Designing a minibinder against lysozyme

A valine flanked by glycines sits on a loop of this lysozyme, offering a small, branched hydrophobic surface for a binder to cover. Our binder is a 66-residue miniprotein. Every structure and every effect on binding here is a computational judgement of a modelled interface, and nothing has been measured.

The target sequence is MSIKNFFDAARQIAGGKLTQAQVDDLNKVIDRLSPSGMTTSDTGINLISTFEGTRLTAYDDGVGVWTIGIGTTIYPNGTKVKKGDTCTSEQAKTYFKHDLVKFENVVNESVKVPLSQNQFDALVSLTYNIGSGAFKNSTLLKLLNNGDYQGAADQFPAWKKAGGRVLEGLVKRRAAERSLFLKK

The starting binder is EDEKNYVRISVEEVREFVANFTPEEKEQLREGYEEAAKISYPPGSRLFPKELVKELAKKHGLDYDV

Here is the predicted structure of the unmutated complex.
Amino acid sequence: MSIKNFFDAARQIAGGKLTQAQVDDLNKVIDRLSPSGMTTSDTGINLISTFEGTRLTAYDDGVGVWTIGIGTTIYPNGTKVKKGDTCTSEQAKTYFKHDLVKFENVVNESVKVPLSQNQFDALVSLTYNIGSGAFKNSTLLKLLNNGDYQGAADQFPAWKKAGGRVLEGLVKRRAAERSLFLKK
Amino acid sequence: EDEKNYVRISVEEVREFVANFTPEEKEQLREGYEEAAKISYPPGSRLFPKELVKELAKKHGLDYDV
């Protein structure tokens, strides 16, 4: 990625000039996109979509929150999903990649040891499902940051409950995530 | 941080949870979701106010433990 091209595009959108505050914000975006930050591969996207499902026509989640693709409720442009909206499979993946950024950031910032792409994808999948706070405070993360990759892998089954009940779907999901984490 | 005040329910579980709720009760949950979404949101599940979920679960005799 050319930093010049990134700023040229931003100037075009902003009408030709950037304020110092805009430049500062864009530099923060560049820092977050640095090569030290990993992103989720198609393997990880496919894993998560297997369990979340993919729907190409917007649906009501049961309480009037319209949802499309792989769980998208707000498009990358900030507008809400509405009744009647449709998307392609490619669009669903694009929206989902945007939705994943904050979970990717959590994994990138929290893990202090090297990760393979498979390990990263598995951790993003877990963090997406259990939430950033649960991941940051997990025994899994503590073991991983001490270099205990197998111990970390053995922690995936810890999150098999929702609402105090063991859910078969979560048991299967954790097993698939653990298998990916251990794959070479 | 914010998870202490909210319950996470997967989209699949949401439909079953609200199956017998009134339109007003569903609207309360939707409003609670929109407040939670301003703070933190995993797109594949819903964060609802913990107290609201407990109240509605009791009212409808649901065995939902948070």
């Amino acid at each position: 990625m050319s930093i010049k091209n990134f700023f040229d595009a931003a100037r075009q959108i902003a009408g030709g000039k950037l304020t110092q505050a805009q430049v500062d914000d864009l530099n923060k975006v560049i820092d977050r996109l640095s090569p030290s930050g990993m992103t989720t591969s198609d393997t990880g996207i496919n894993l998560i979509s297997t369990f979340e499902g993919t729907r190409l026509t917007a649906y009501d989640d049961g309480v009037g929150v319209w949802t499309i693709g792989i769980g998208t409720t707000i498009y990358p442009n900030g507008t809400k999903v509405k009744k009647g909206d449709t998307c392609t499979s490619e669009q669903a993946k694009t929206y989902f990649k945007h939705d994943l950024v904050k979970f990717e950031n959590v994994v990138n910032e929290s893990v202090k040891v090297p990760l393979s792409q498979n390990q990263f994808d598995a951790l993003v999948s877990l963090t997406y499902n259990i939430g950033s706070g649960a991941f940051k405070n997990s025994t899994l993360l503590k073991l991983l940051n001490n270099g205990d990759y197998q111990g970390a892998a053995d922690q995936f089954p810890a999150w098999k409950k929702a609402g105090g009940r063991v859910l078969e779907g979560l048991v299967k999901r954790r097993a698939a995530e653990r298998s990916l984490f251990l794959k070479k | 941080e914010d998870e202490k005040n909210y319950v996470r329910i997967s989209v699949e579980e949401v439909r079953e949870f609200v199956a017998n709720f009134t339109p007003e009760e569903k609207e309360q949950l939707r409003e609670g979701y929109e407040e939670a979404a301003k703070i933190s949101y995993p797109p594949g599940s819903r964060l609802f106010p913990k107290e609201l979920v407990k109240e509605l679960a009791k009212k409808h005799g649901l065995d939902y433990d948070v």

That valine is the target's Val63, surrounded at the start by the binder's Val14, Val18, Leu29, Arg30 and Phe48. Nearby, binder Arg46 forms a salt bridge with target Asp61, and binder Glu34 forms another with target Lys80. Each step mutates the baseline, meaning the best design so far, and is compared with it. Mutated positions always belong to the binder.

We begin with Ser10Pro, whose predicted effect on binding is an improvement. Ser10, in the first strand, has no lasting contact, whereas proline rests against the target's Ala162. The binder also shifts, bringing its Arg8 against target Ile130 and taking its Val11 away from target Tyr59. Proline's nonpolar ring suits a small hydrophobic partner, though the repositioning may matter as much. This variant becomes the baseline.

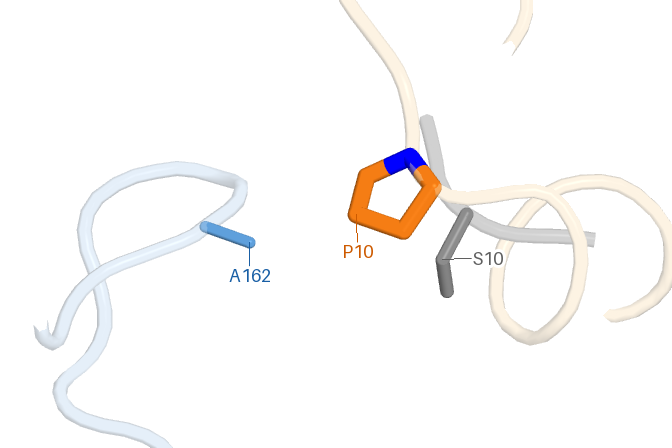
Ser10Pro beside target Ala162, with the old side chain in gray, the new one in orange and target residues in blue. Here and below, any dashes link polar atoms that lie close in one sampled model; the text follows the consensus of the predictions, so the two can differ.

The Tyr33Gln and Pro43Asp double mutant should bind far less avidly than the baseline. Tyr33, in the second helix, lies against target Val65 and hydrogen-bonds to Thr73, while Pro43, in a loop, touches target Gly71. The mutant cannot be placed reliably on the target. Both mutations trade a ring for a more polar side chain, and either could be responsible.

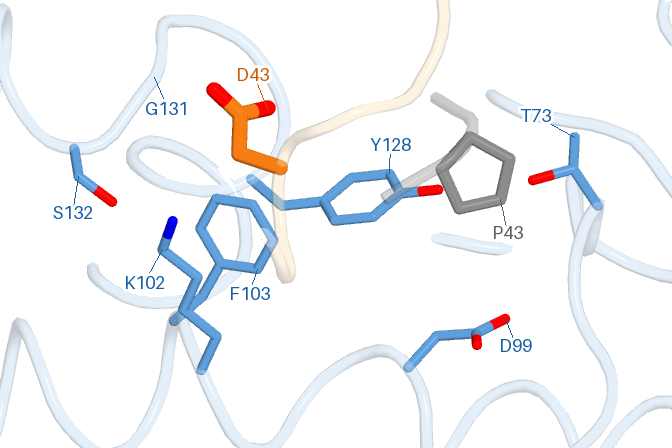
Pro43Asp, overlaid on the earlier pose, with target Asp99, Phe103 and Tyr128.

The variant combining Asn20Arg, Tyr33Ala and Arg46Phe is likely to bind much less avidly than the baseline. Loop residue Asn20 has no regular partner, but alanine removes Tyr33's ring and hydroxyl. Arg46, in the second strand, lies along target Asp61 and Val65, pairing its charge with Asp61 and hydrogen-bonding to Thr67. No dependable binding mode remains, and this step cannot apportion the blame.

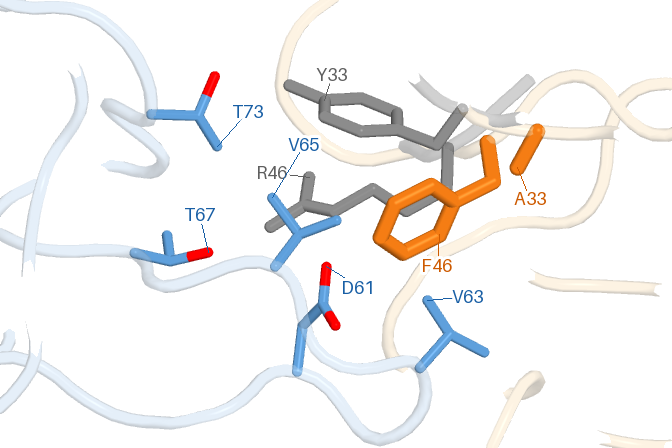
Arg46Phe and Tyr33Ala with target Asp61, Val63, Val65, Thr67 and Thr73.

With Arg46Phe alone in place, the binder is predicted to underperform the baseline severely. Its position on the target is again uncertain. Phenylalanine offers hydrophobic surface but can neither balance the charge of target Asp61 nor donate a hydrogen bond to Thr67, which probably explains the loss. This mutation would suffice to account for the previous result, so that step says little about Tyr33.

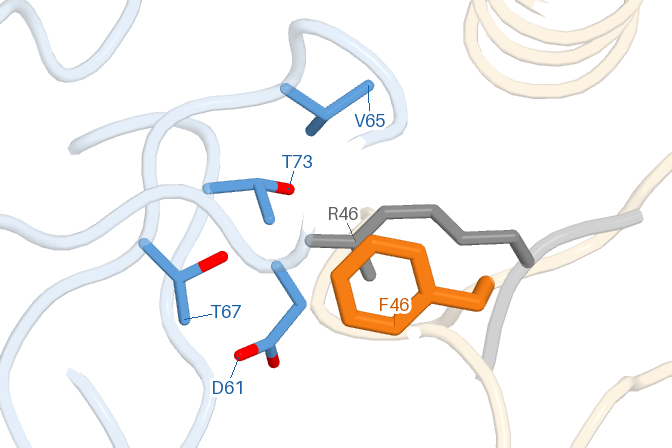
Arg46Phe with target Asp61, Val65, Thr67 and Thr73.

Predicted binding after Arg15Tyr, Gly44Ser and Tyr64Thr is weaker. In the first helix, Arg15's hydrogen bond to the backbone of target Asp60 gives way to a tyrosine contact with Gly62. Loop residue Gly44 only grazes target Glu52 and Tyr128, whereas serine hydrogen-bonds to Glu52. Threonine at loop position 64 loses the tyrosine's contact with target Gly163, and binder Pro42 gains one with target Asn129. The losses apparently outweigh the gains: a new hydrogen bond does not guarantee a better design.

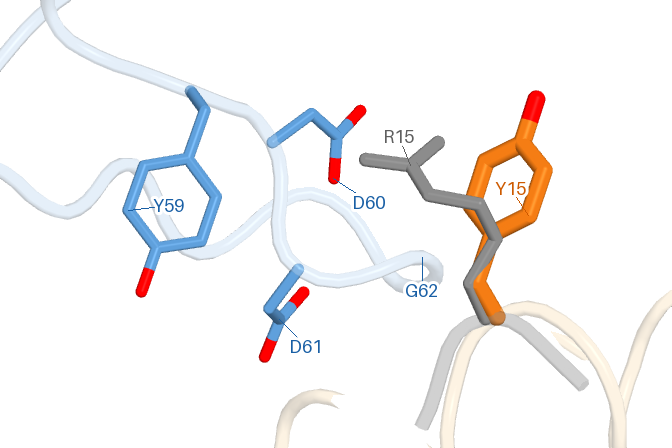
Arg15Tyr with target Tyr59, Asp60, Asp61 and Gly62.

With Arg30Lys and Pro42Ala in place, the target is expected to be engaged about as well as by the baseline. Arg30, in the second helix, covers target Val63 and Gly64, while lysine keeps only Gly64. Alanine gives up Pro42's contacts with target Phe103 and Tyr128, and binder Tyr41 now reaches target Ile74. That gain may offset the losses, and lysine preserves a long, positive side chain. Neither mutation is kept.

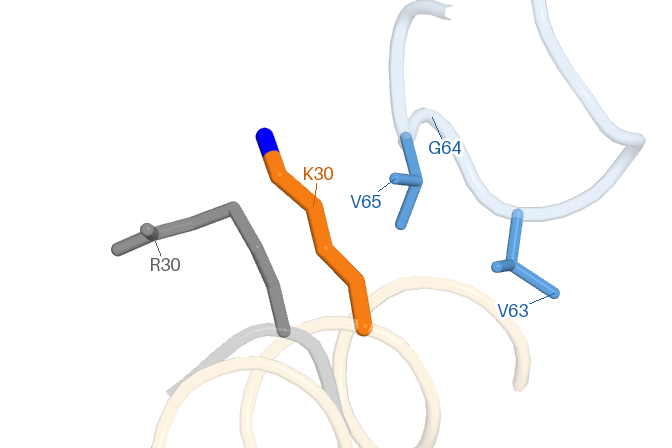
Arg30Lys with target Val63, Gly64 and Val65.

The computed effect of Phe48Leu on binding is a large reduction. Phe48 extends from the second strand to target Val63, and with leucine there is no trustworthy model of the complex. Leucine is also hydrophobic, so the broad aromatic ring itself seems to matter, perhaps by completing the pocket around the valine or by supporting the binder's fold.

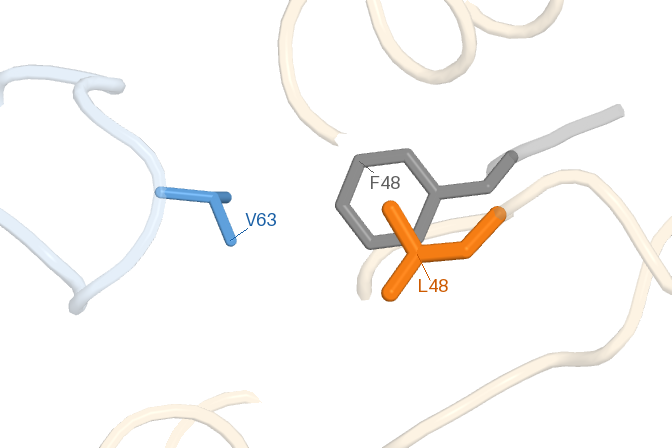
Phe48Leu beside target Val63.

The Glu3Asp and Arg30Gln mutant should bind far less avidly than the baseline. Glu3, in the opening loop, hydrogen-bonds to the backbone of target Gly133, which the shorter aspartate may not reach. Glutamine has less length than arginine to lay across target Val63 and Gly64, and it lacks the charge. The mutant has no well-defined placement, so we cannot test either explanation.

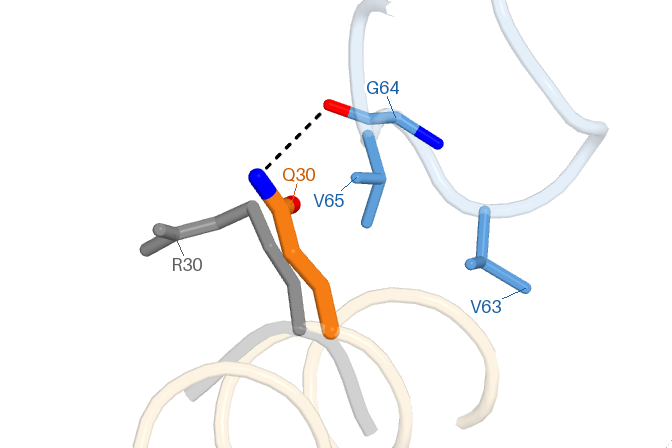
Arg30Gln with target Val63, Gly64 and Val65.

The Glu3Leu and Lys26Tyr variant is likely to bind much less avidly than the baseline. Leucine's side chain cannot make Glu3's hydrogen bond to target Gly133. Lys26, in the second helix, just brushes target Gly62 and Val63, where a bulky ring might crowd the loop. No credible arrangement of the complex emerges, and either mutation may be the cause.

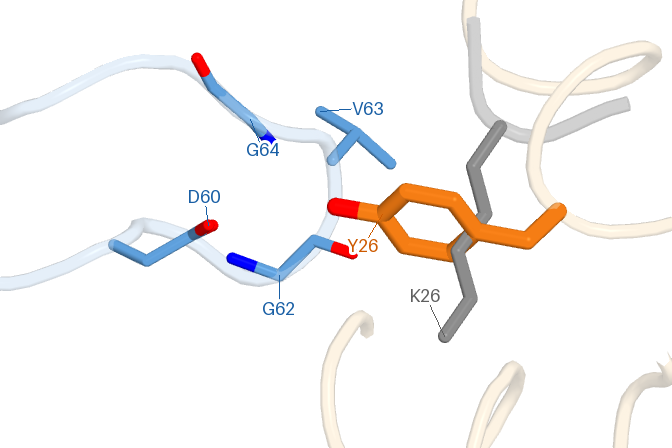
Lys26Tyr with target Asp60, Gly62, Val63 and Gly64.

With Arg8Glu, Val14Ala and Asp65Val in place, the binder is expected to fall far below the baseline. Arg8, in the first strand, leans on target Ile130 and hydrogen-bonds to its backbone, a donor role glutamate cannot fill. Alanine shrinks the first-helix side chain that meets target Val63, while loop residue Asp65 only skims target Gly163 and Gly164. The binding mode becomes uncertain, with the first two mutations the likelier suspects.

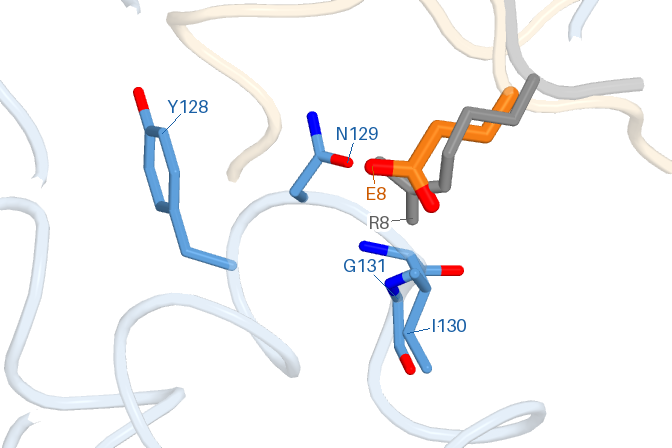
Arg8Glu, overlaid on the earlier pose, with target Tyr128, Asn129, Ile130 and Gly131.

Predicted binding after Arg30Glu and Pro42Arg is far weaker. The first mutation shortens the side chain covering target Val63 and Gly64 and reverses its charge. The second puts a long, charged residue where proline meets target Phe103 and Tyr128. The model finds no convincing fit. Both positions accepted lysine and alanine earlier, so these particular replacements, singly or together, seem to be the difficulty.

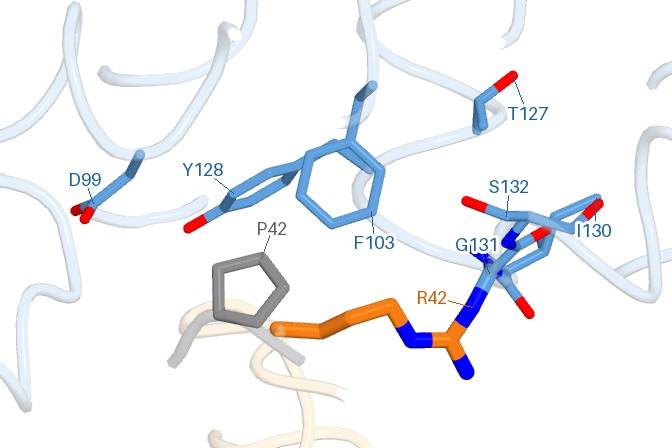
Pro42Arg with target Asp99, Phe103 and Tyr128.

With Glu12Gln and Pro42Asn in place, the target is predicted to be engaged better than by the baseline. Glu12, in the first helix, has no stable partner, but glutamine hydrogen-bonds to target Glu52, plausibly because an amide can donate where a carboxylate would be repelled. Asn42 exchanges proline's aromatic neighbours for a hydrogen bond to target Lys102. Binder Tyr41 also settles against target Ile74 and Asp99, hydrogen-bonding to the latter. We cannot divide the credit, and both mutations join the baseline.

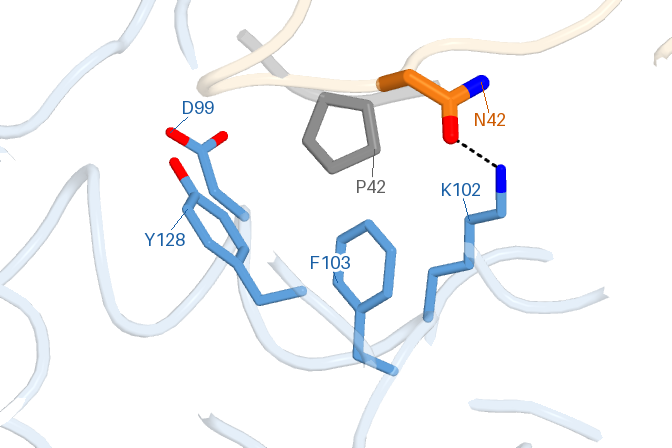
Pro42Asn with target Asp99, Lys102, Phe103 and Tyr128.

The modelled effect of Glu3Asp, Pro10Val and Gln12Leu is a large reduction in binding. Aspartate shortens the side chain reaching target Gly133, and leucine cannot keep Gln12's hydrogen bond to target Glu52. Pro10 has no persistent contact in this baseline, although its rigidity may still help. The variant cannot be positioned with any certainty. Every change to Glu3 has accompanied a steep decline, but always alongside other mutations.

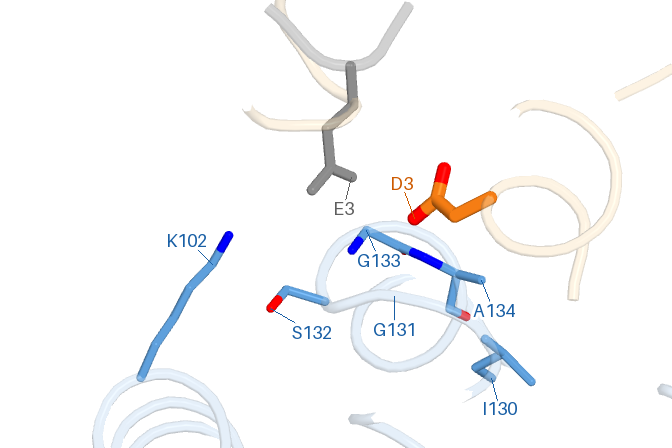
Glu3Asp, overlaid on the earlier pose, with target Gly131, Ser132, Gly133 and Ala134.

The Ala37Leu, Ser45Thr and Lys54Arg mutant should bind more avidly than the baseline. In the second helix, Ala37 makes no steady contact, whereas leucine reaches target Ile74. In the second strand, threonine sits against target Asn129, which serine hardly meets. Position 54, in the third helix, has no regular target contact with either residue, and binder Ser40 loses a hydrogen bond to target Lys102. Filling small gaps with extra carbon is a reasonable explanation, though no mutation is isolated. All three are carried forward.

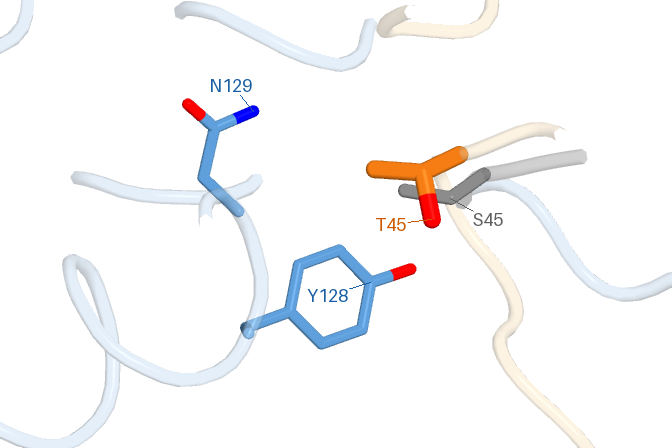
Ser45Thr with target Tyr128 and Asn129.

The Arg30Pro variant is likely to bind far less avidly than the baseline. Proline cannot reproduce arginine's reach across target Val63 and Gly64, and the complex loses its defined arrangement. Proline also lacks the backbone NH that a helix uses for hydrogen bonding, so distortion of the second helix may contribute.

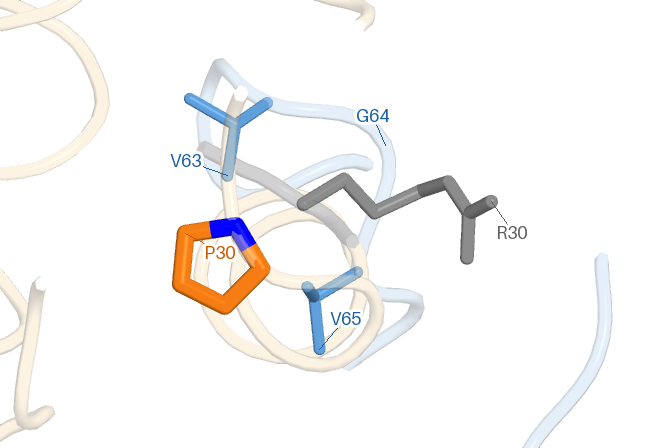
Arg30Pro, overlaid on the earlier pose, with target Val63, Gly64 and Val65.

With Gln12Ile, Glu13Trp and Arg46Lys in place, the binder is predicted to underperform the baseline by a wide margin. Isoleucine cannot hydrogen-bond to target Glu52, and tryptophan adds bulk where Glu13, in the first helix, touches target Leu167. Lysine keeps Arg46's charge but may not span target Asp61 and Thr67 as the forked guanidinium does. No reliable placement is found, and lysine alone remains untested.

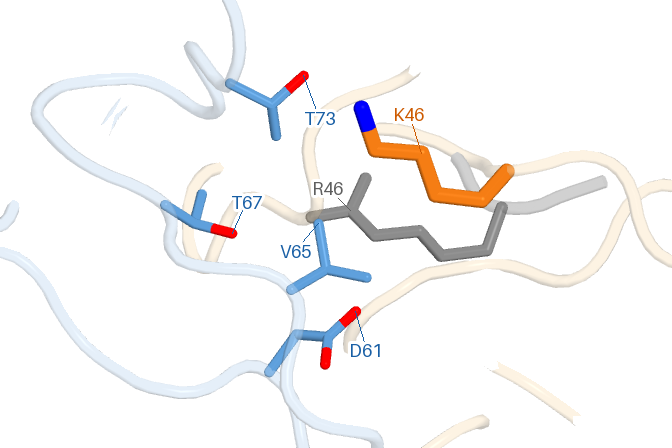
Arg46Lys with target Asp61, Val65, Thr67 and Thr73.

Binding after Pro43Asp alone is computed to be far weaker. In this baseline, Pro43 nestles against target Asp99, Phe103 and Tyr128, and the mutant has no settled position. Aspartate would bring negative charge next to another carboxylate and aromatic rings, and may also loosen the loop. This mutation could explain the earlier decline with Tyr33Gln, although the baseline was different then.

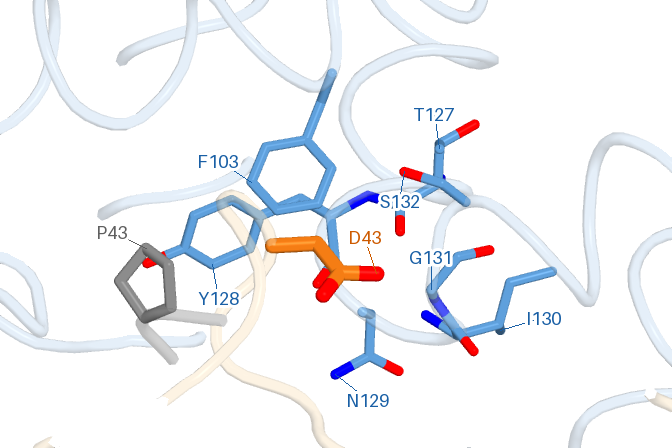
Pro43Asp, overlaid on the earlier pose, with target Phe103, Tyr128 and Asn129.

The best design overall carries Ser10Pro, Glu12Gln, Ala37Leu, Pro42Asn, Ser45Thr and Lys54Arg. Its interface is modelled with confidence, and its predicted binding is far better than that of the starting binder.

Its sequence is EDEKNYVRIPVQEVREFVANFTPEEKEQLREGYEEALKISYNPGTRLFPKELVRELAKKHGLDYDV

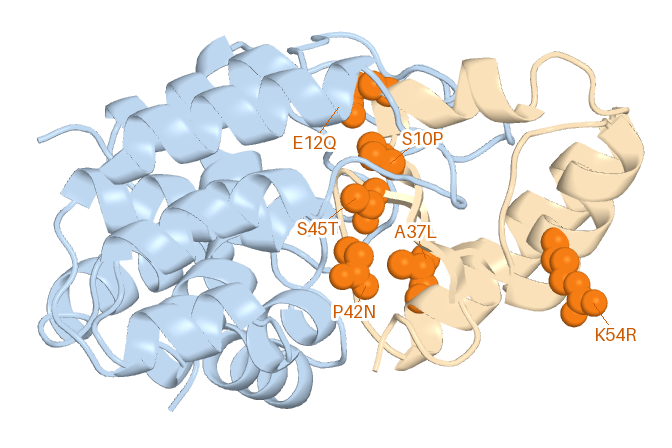
The final complex, with the target in pale blue, the binder in pale orange and side chains that differ from the start as orange spheres.

The predictions favor a binder that encloses the target's Val63 with Val14, Val18, Leu29 and the aromatic Phe48, helped by a long, positive side chain at position 30. They favor Arg46 against target Asp61 and Thr67, and Pro43 against target Phe103 and Tyr128. Single mutations support positions 30, 43, 46 and 48 most directly, as they do proline at position 10, which ends up beside target Ala162 and Leu170.

On evidence from combined mutations, the predictions also favor binder amides at 12 and 42, facing target Glu52 and Lys102, leucine at 37 against target Ile74, and threonine at 45 against target Asn129. The binder's Arg8, Arg15, Tyr33, Glu34 and Tyr41 supply polar contacts that seem worth preserving, although none is tested alone. The changes to avoid, by these predictions, are a smaller side chain such as leucine at 48, a hydrophobic ring at 46, negative charge at 43 and proline in the helix at 30.